The target is a DUF2795 domain-containing protein from unclassified Halobacteriales: MRINDTYDAFEQTYSYPVDRETVIETMGDRTVESPHGTNETIAEILTRAETETYETSRDLCDVFAGHLSDQYIGRKFYDDRGDNVGTTPNTRT

The starting design is a 90-residue minibinder: SNVIEAIQEFAISMVKLPGPTAEEVADAIIYIIERAEKNASLMSRREMRRARNYIKMILYDYGNLEEILKVLEKKGKLKLFEDFIKRYAQ

Predicted starting complex, target first:
């Protein structure tokens, strides 16, 4: 699904508040498409986040947008968060 | 703040477009950055990161970063973009 379709599904499928487990059980296996990037599942994206409950569909959209892969932009604007193993001296997040 | 909500609505409208041009995408990115920075006194750091996340989302959906960087450079906005992304990376 494209990002547009994913956001429509977030708005139309759930009563809010909704927890991450429910979103993963109902659409977690759905792939989010990127023309030149790595296609990821909704489960892969949301499990990167600490947030586990979404008060509105906008909150879910925010968490989703914040945890899309950035591999295709990482070369120039590399994320210095502590998830990067052995390639940078950075340990903070 | 209503600034970040306006940015969210704008970014969502961008991913609804079928086949935007590189210039349209670059203009959208510039708009988001300049809107956020002009209103920085009204925005938390978390809200600035949300603005950055919406730029990332637009780029993810477009899929050709190098093309966007060329347009940003042509418009004299490449450093604006680089500084914003780095500043709010975390």
């Amino acid at each position: 699904m494209r990002i547009n379709d994913t956001y429509d599904a977030f708005e139309q499928t759930y009563s809010y508040p909704v927890d991450r487990e429910t979103v993963i059980e109902t659409m977690g296996d759905r792939t989010v498409e990127s023309p030149h990037g790595t296609n990821e599942t909704i489960a892969e994206i949301l499990t990167r986040a600490e947030t586990e409950t979404y008060e509105t569909s906008r909150d879910l959209c925010d968490v989703f947008a914040g945890h899309l892969s950035d591999q295709y932009i990482g070369r120039k604007f590399y994320d210095d968060r502590g998830d990067n193993v052995g390639t940078t001296p950075n340990t903070r997040t | 703040s209503n600034v970040i909500e306006a940015i969210q609505e704008f970014a969502i409208s961008m991913v609804k477009l079928p086949g935007p041009t590189a210039e349209e995408v670059a203009d959208a990115i510039i708009y988001i950055i300049e809107r956020a920075e002009k209103n920085a006194s009204l925005m938390s750091r978390r809200e600035m990161r949300r603005a950055r996340n919406y730029i990332k989302m637009i780029l993810y959906d477009y899929g050709n970063l190098e093309e966007i960087l060329k347009v940003l450079e042509k418009k004299g906005k490449l450093k604006l973009f680089e500084d914003f992304i780095k500043r709010y990376a975390q």

On the target, the site centres on a hydrophobic patch of Ile3, Tyr7, Ala65 and Leu68. Arg2, Arg58, Asp62 and Asp70 supply charges around it, and a loop presents Tyr72, Ile73 and Phe77. The binder meets this surface mainly with helices 1 and 3. All structures and changes in binding described here come from computation, not measurement.

The first mutant has histidine in place of Arg50, a helix 3 residue that forms a salt bridge with target Asp62. Predicted affinity falls sharply. No reliable complex emerges, perhaps because a shorter, mostly neutral histidine cannot sustain that bridge.

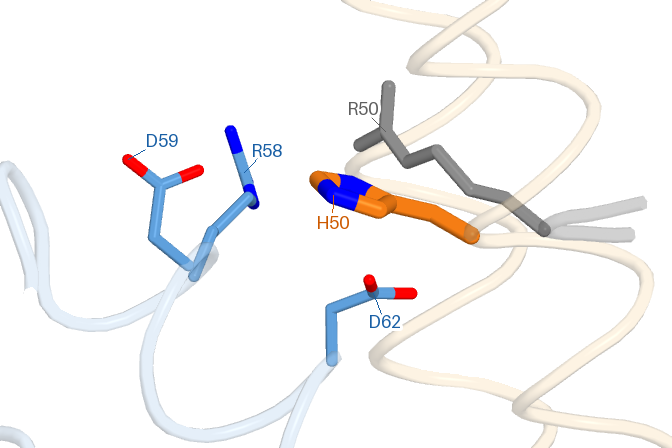
Histidine (orange) in place of Arg50 (gray), with target Arg58, Asp59 and Asp62 in blue. Only one of the repeated predictions is pictured each time, with dashes for its possible hydrogen bonds; the text goes by what most predictions agree on, which may be fewer bonds.

Next come arginine in place of Leu59, which rests against target Tyr72, and lysine in place of Gln90, which has no lasting contact. The modelled interaction gets much weaker. Arg59 hydrogen-bonds to target His36 and the Tyr72 backbone, but the binder shifts, and the new polar contacts apparently do not repay the disturbed packing.

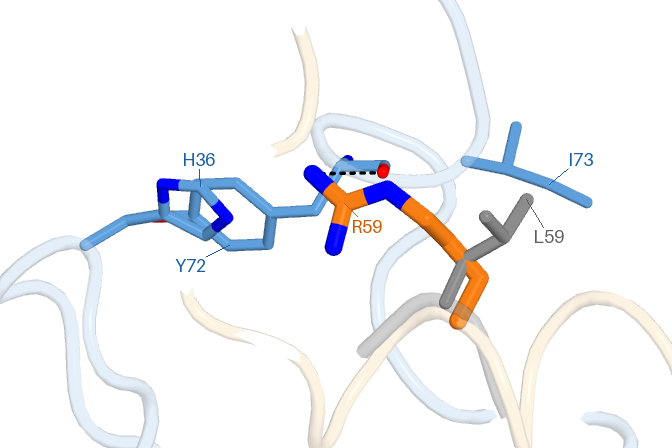
Arginine in place of Leu59, with target His36, Tyr72 and Ile73.

Tyrosine in place of Val15, which touches target Ile3 from helix 1, is paired with histidine in place of the terminal Gln90. The pair is predicted to be strongly deleterious. The binder cannot be placed with confidence; a ring may be too bulky at position 15.

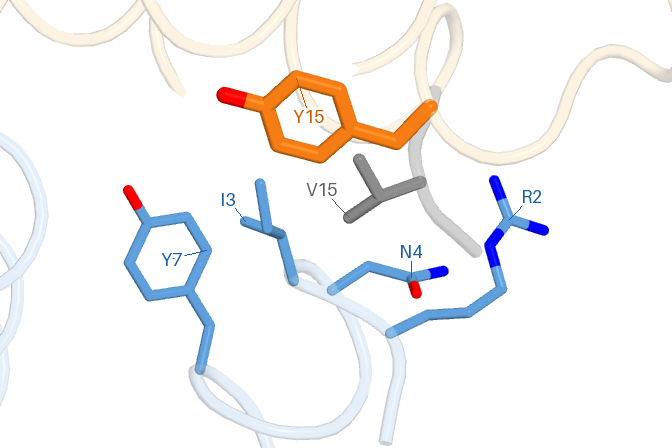
Tyrosine in place of Val15, with target Ile3, Asn4 and Tyr7.

On helix 3, Lys56 hydrogen-bonds to the target backbone at Gly66 and Leu68 and lies against Asp70 and Ile73. Alanine in its place is expected to reduce affinity greatly. Ala56 touches target Ser69 and Ile73 in a shifted complex, suggesting that lysine's reach and amino group hold the helix in register.

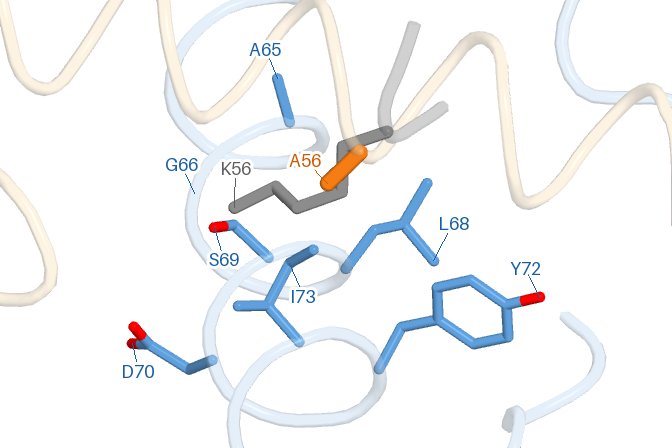
Alanine in place of Lys56, with target Gly66, Leu68 and Asp70.

A triple mutant puts leucine in place of Glu5, serine in place of Ile12 and methionine in place of Ile85. The old residues respectively graze target Arg58 and contact Tyr7 and Phe77. Predicted affinity drops steeply. None of the replacements keeps a steady contact and the binder moves, plausibly through lost hydrophobic packing.

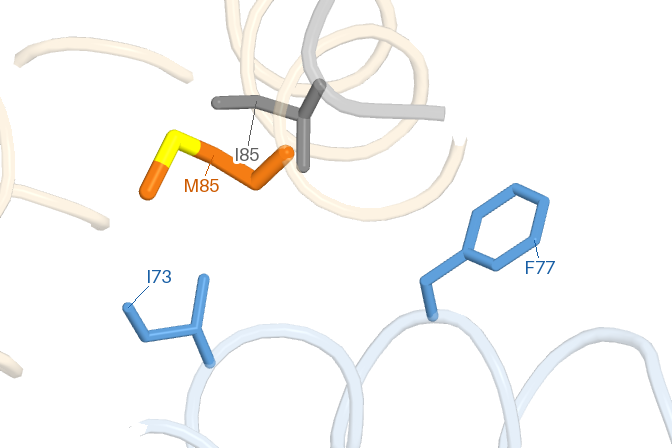
Methionine in place of Ile85, with target Ile73 and Phe77.

Another combines phenylalanine in place of Met57, leucine in place of Tyr60 and tyrosine in place of Ile85, beside target Phe77. Met57 covers the central patch, while Tyr60 contacts target Ile3, Ser34, Leu68 and Tyr72 and hydrogen-bonds to the Val32 backbone. The modelled interaction becomes far weaker. Phe57 still covers the patch and Tyr85 bonds to target Asp70, but the binder shifts and Leu60 loses the tyrosine's hydrogen bonds, a likely cost.

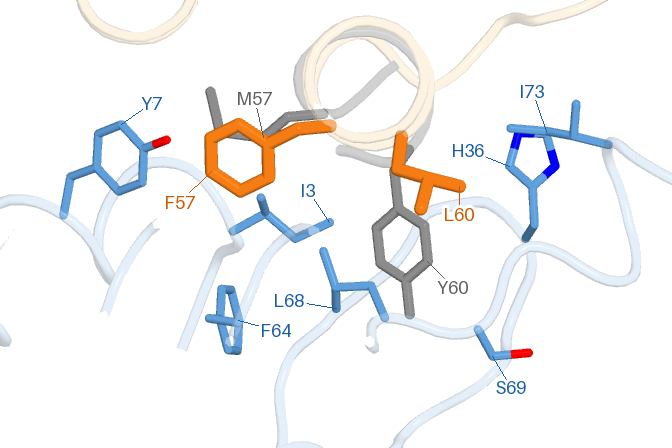
Leucine in place of Tyr60 and phenylalanine in place of Met57, with target Ile3, Tyr7 and Leu68.

Asparagine in place of Tyr60 changes that same residue, between target Ile3 and Ser34, on its own. It is predicted to be highly deleterious. No dependable binding mode remains, which suggests that a small amide cannot supply the ring's packing and reach.

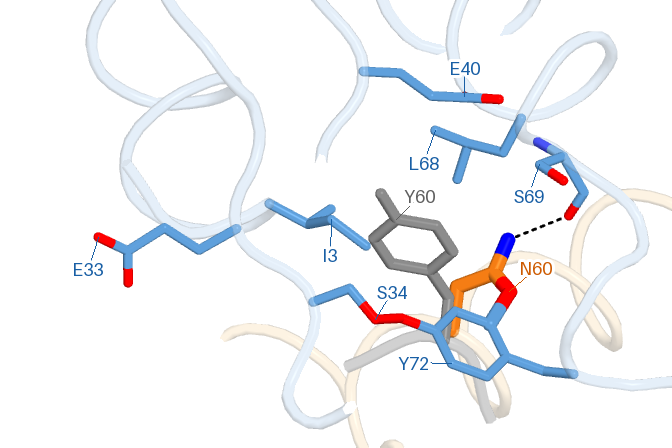
Asparagine in place of Tyr60, with target Ile3, Ser34 and Tyr72.

Isoleucine in place of Leu17 alters a loop residue with no steady target contact. Predicted affinity rises, and this becomes the running best. Ile17 makes no lasting contact either, though binder Val15 now reaches target Asn4 and binder Lys86 meets target Tyr78. The effect may be indirect; the contacts do not clearly explain it.

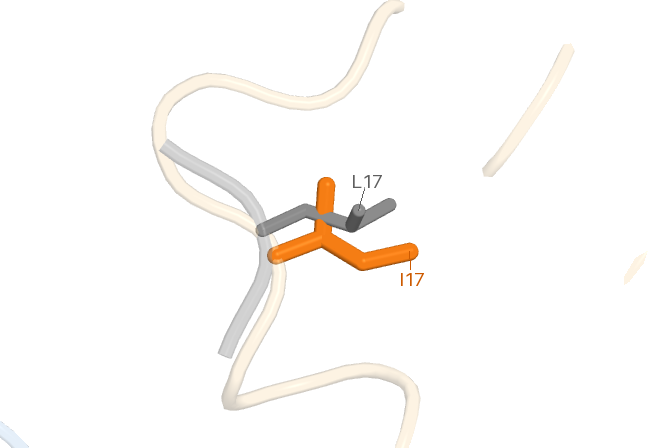
Isoleucine in place of Leu17, with no target residue close enough to draw.

Onto this background go arginine in place of Gln8, which hydrogen-bonds to the backbone of target Arg58, and tyrosine in place of Phe81, which touches target Phe77. Together they are expected to reduce affinity severely. The complex is too uncertain to show why.

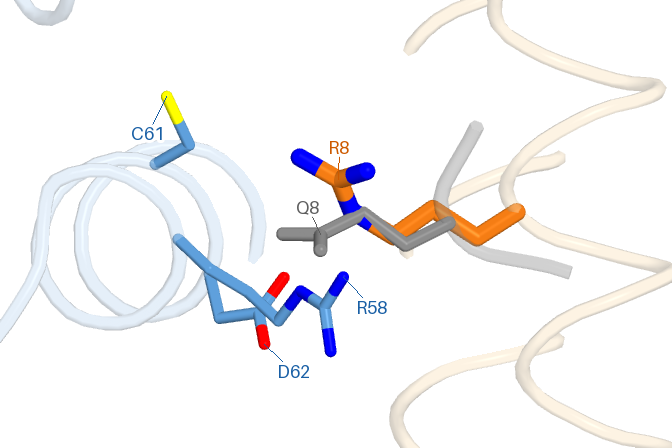
Arginine in place of Gln8, with target Arg58, Cys61 and Asp62.

The next mutant carries valine in place of Lys56, tryptophan in place of Met57 and methionine in place of Leu65. The originals engage, respectively, target Asp70, the central patch and the loop around Ile73. The modelled interaction weakens greatly. Trp57 spreads across the patch, but Val56 cannot keep the salt bridge to target Asp70; either added bulk or lost charge could explain the accompanying shift.

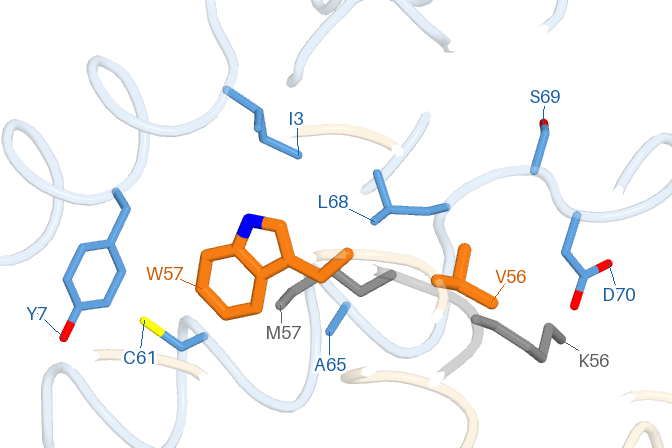
Tryptophan in place of Met57 and valine in place of Lys56, with target Tyr7, Leu68 and Asp70.

Arginine in place of Gln8 returns, now with isoleucine in place of Val15 and aspartate in place of Asn53. On the target, the glutamine touches Arg58, the valine Ile3 and Asn4, and the asparagine Gly66. The modelled interaction gets stronger, and all three are carried forward. Arg8 bridges to target Asp62 despite the nearby positive charge of Arg58, which pairs with binder Glu5. Ile15 extends to target Tyr7, the binder backbone at 15 and 17 bonds to target Arg2, and Asp53 keeps the old contact. Helix 1 seems better seated, though no single mutation can take the credit.

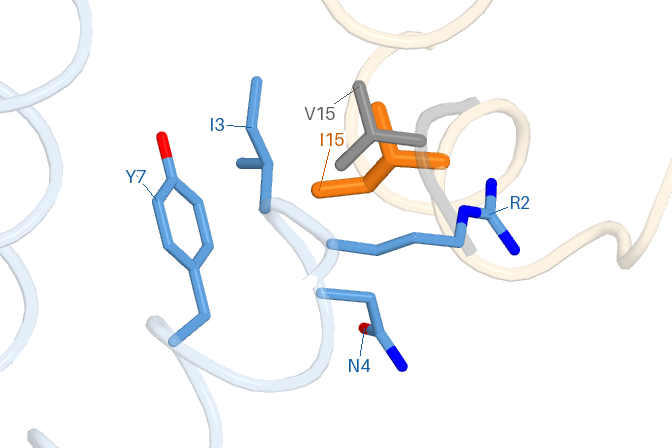
Isoleucine in place of Val15, with target Arg2, Ile3, Asn4 and Tyr7.

Asparagine then goes in place of both Asp53, against target Gly66, and Asp61, the partner of target Arg2. Predicted affinity falls a long way. Asn53 keeps its contact, but Asn61 only brushes Arg2, which also loses its bonds to the binder backbone. The acid at 61 may help position that arginine.

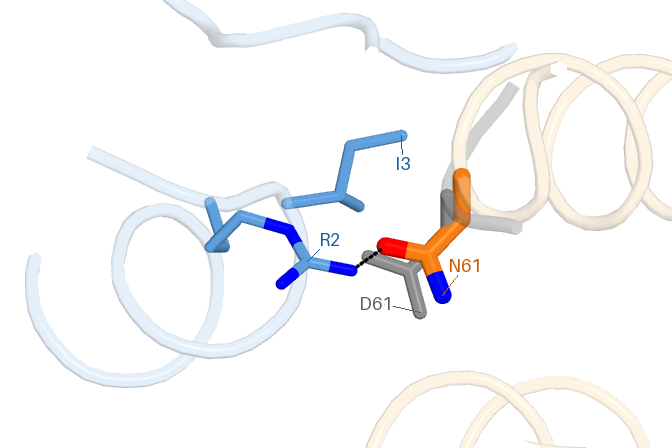
Asparagine in place of Asp61, with target Arg2 and Ile3.

Aspartate in place of Arg8 reverses a charge that sits beside target Arg58 and pairs with Asp62. The mutation is predicted to be strongly deleterious. Asp8 does bridge to Arg58, but binder Glu5 loses its own bridge there and binder Tyr54 its bond to Asp62. The wider network apparently matters more than relieving one repulsion.

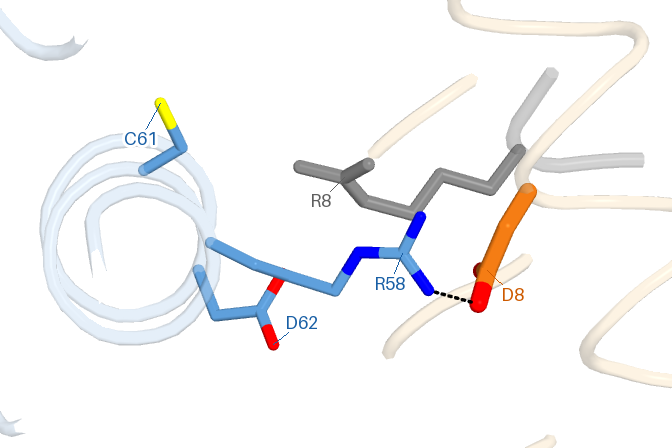
Aspartate in place of Arg8, with target Arg58, Cys61 and Asp62.

Next are aspartate in place of Glu47, which lacks steady contacts, asparagine in place of Asp61, opposite target Arg2, and phenylalanine in place of Leu65, against target Tyr72. Predicted affinity falls. Phe65 adds contacts with target Ile73 and Phe77, and Asn61 hydrogen-bonds to Arg2. However, that arginine again loses its salt bridge and its bonds to binder residues 15 and 17, which may outweigh the gains.

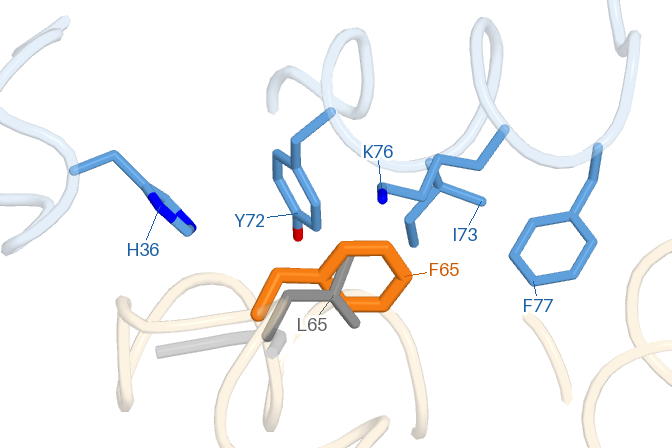
Phenylalanine in place of Leu65, with target Tyr72, Ile73 and Phe77.

Isoleucine in place of Leu65 and tyrosine in place of Phe81 change the residues that meet target Tyr72 and Phe77 from helices 4 and 5. The pair is expected to enhance affinity and joins the running best. Ile65 stays on Tyr72 while Tyr81 only skims the target, so the gain may be indirect: binder Tyr60 now engages target Val32, and binder Tyr54 leans on Asp62. Arg8 and Tyr81 fared badly together earlier, so their effect seems to depend on context.

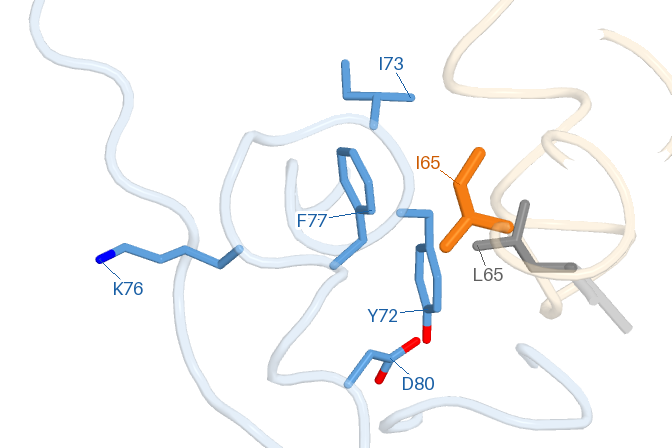
Isoleucine in place of Leu65, with target Tyr72, Ile73 and Phe77.

Glutamine in place of Met57, on the central patch, comes with tryptophan in place of Ile65, on target Tyr72, and phenylalanine in place of Ile85, now just grazing target Ile73. The modelled interaction gets much weaker. Gln57 bonds to target Tyr7 but leaves Leu68, and binder Lys56 loses its links to Gly66 and Asp70. Both new rings find contacts, which probably cannot offset those losses and a polar group on a hydrophobic patch.

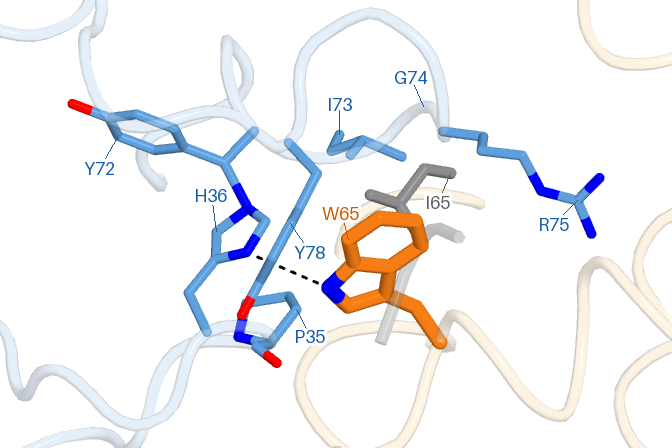
Tryptophan in place of Ile65, with target Pro35, His36 and Ile73.

Another mutant has tyrosine in place of Pro18, asparagine in place of Tyr60 and glutamine in place of Asp61. The proline brushes target Arg2, the aspartate pairs with it, and Tyr60 spans from the patch to target Val32 and Glu40. The set is predicted to be deleterious. Tyr18 finds no steady partner, Asn60 retreats to target Leu68 and Ser69, and Gln61 bonds to target Ile3 and Asn4, seemingly incomplete compensation for the ring and charge.

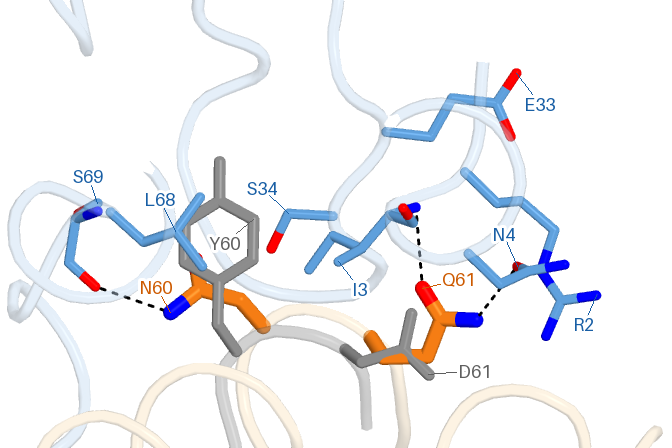
Asparagine in place of Tyr60 and glutamine in place of Asp61, with target Arg2, Ile3 and Leu68.

Valine in place of Ile15 and alanine in place of Lys56 shorten side chains lying, respectively, against target Ile3, Asn4 and Tyr7 and against Gly66, Leu68 and Asp70. Predicted affinity falls sharply. Both replacements make only glancing contact, consistent with a need for reach, as the earlier alanine at 56 suggested.

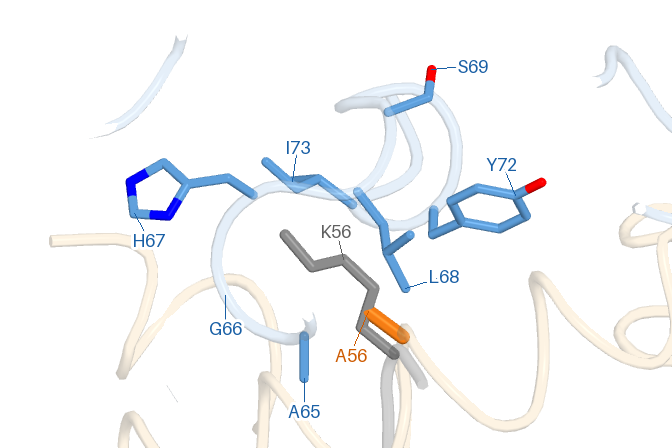
Alanine in place of Lys56, with target Gly66, Leu68 and Tyr72.

Proline in place of Val3, which has no lasting contact, is combined with glutamate in place of Ile17, whose backbone bonds to target Arg2, and tyrosine in place of Lys56, the partner of target Asp70. This is expected to reduce affinity greatly. No trustworthy complex results; losing the lysine is a plausible cause, although proline could also disturb helix 1.

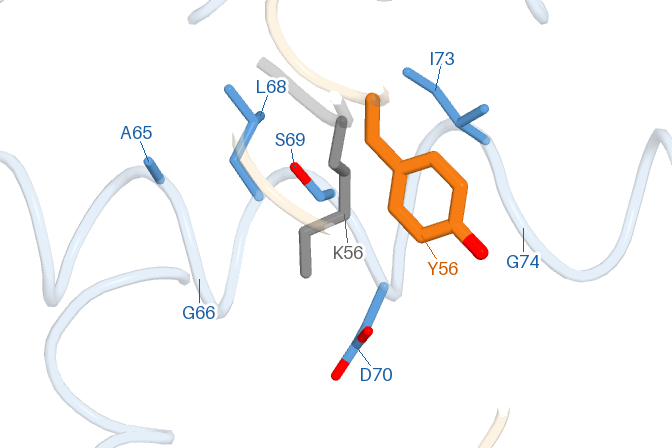
Tyrosine in place of Lys56, with target Gly66, Leu68 and Asp70.

The best design overall carries Arg8, Ile15, Ile17, Asp53, Ile65 and Tyr81, with a confidently modelled interface and a predicted interaction far stronger than at the start: SNVIEAIREFAISMIKIPGPTAEEVADAIIYIIERAEKNASLMSRREMRRARDYIKMILYDYGNIEEILKVLEKKGKLKLYEDFIKRYAQ

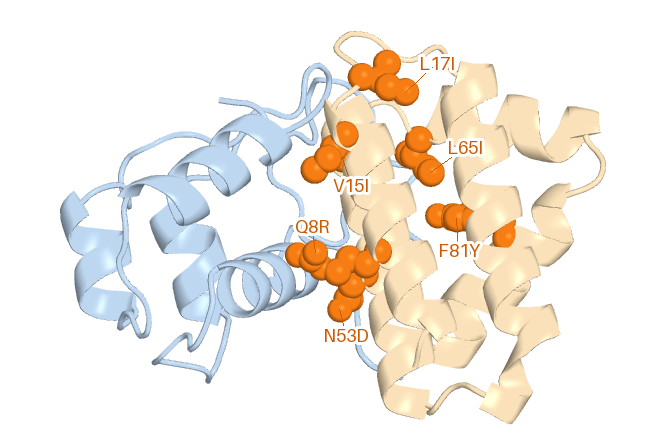
The final complex, with the target pale blue, the binder pale orange and side chains that differ from the start as orange spheres.

The predictions favor a binder anchored by helix 3. It needs lysine at 56 to reach the target's backbone and Asp70, a flexible hydrophobic methionine at 57 over the central patch, and tyrosine at 60 to combine packing with hydrogen bonds. Around these, charges should complement the target's: Arg8 and Arg50 for target Asp62, Glu5 for target Arg58, and Asp61 for target Arg2. Isoleucine suits binder positions 15, 17 and 65. Single mutations support the choices at 8, 17, 50, 56 and 60, while the rest are inferred from combinations. The predictions argue against shortening the anchors, removing or reversing the paired charges, and putting large rings at 15, 57 or 65, even where these add contacts.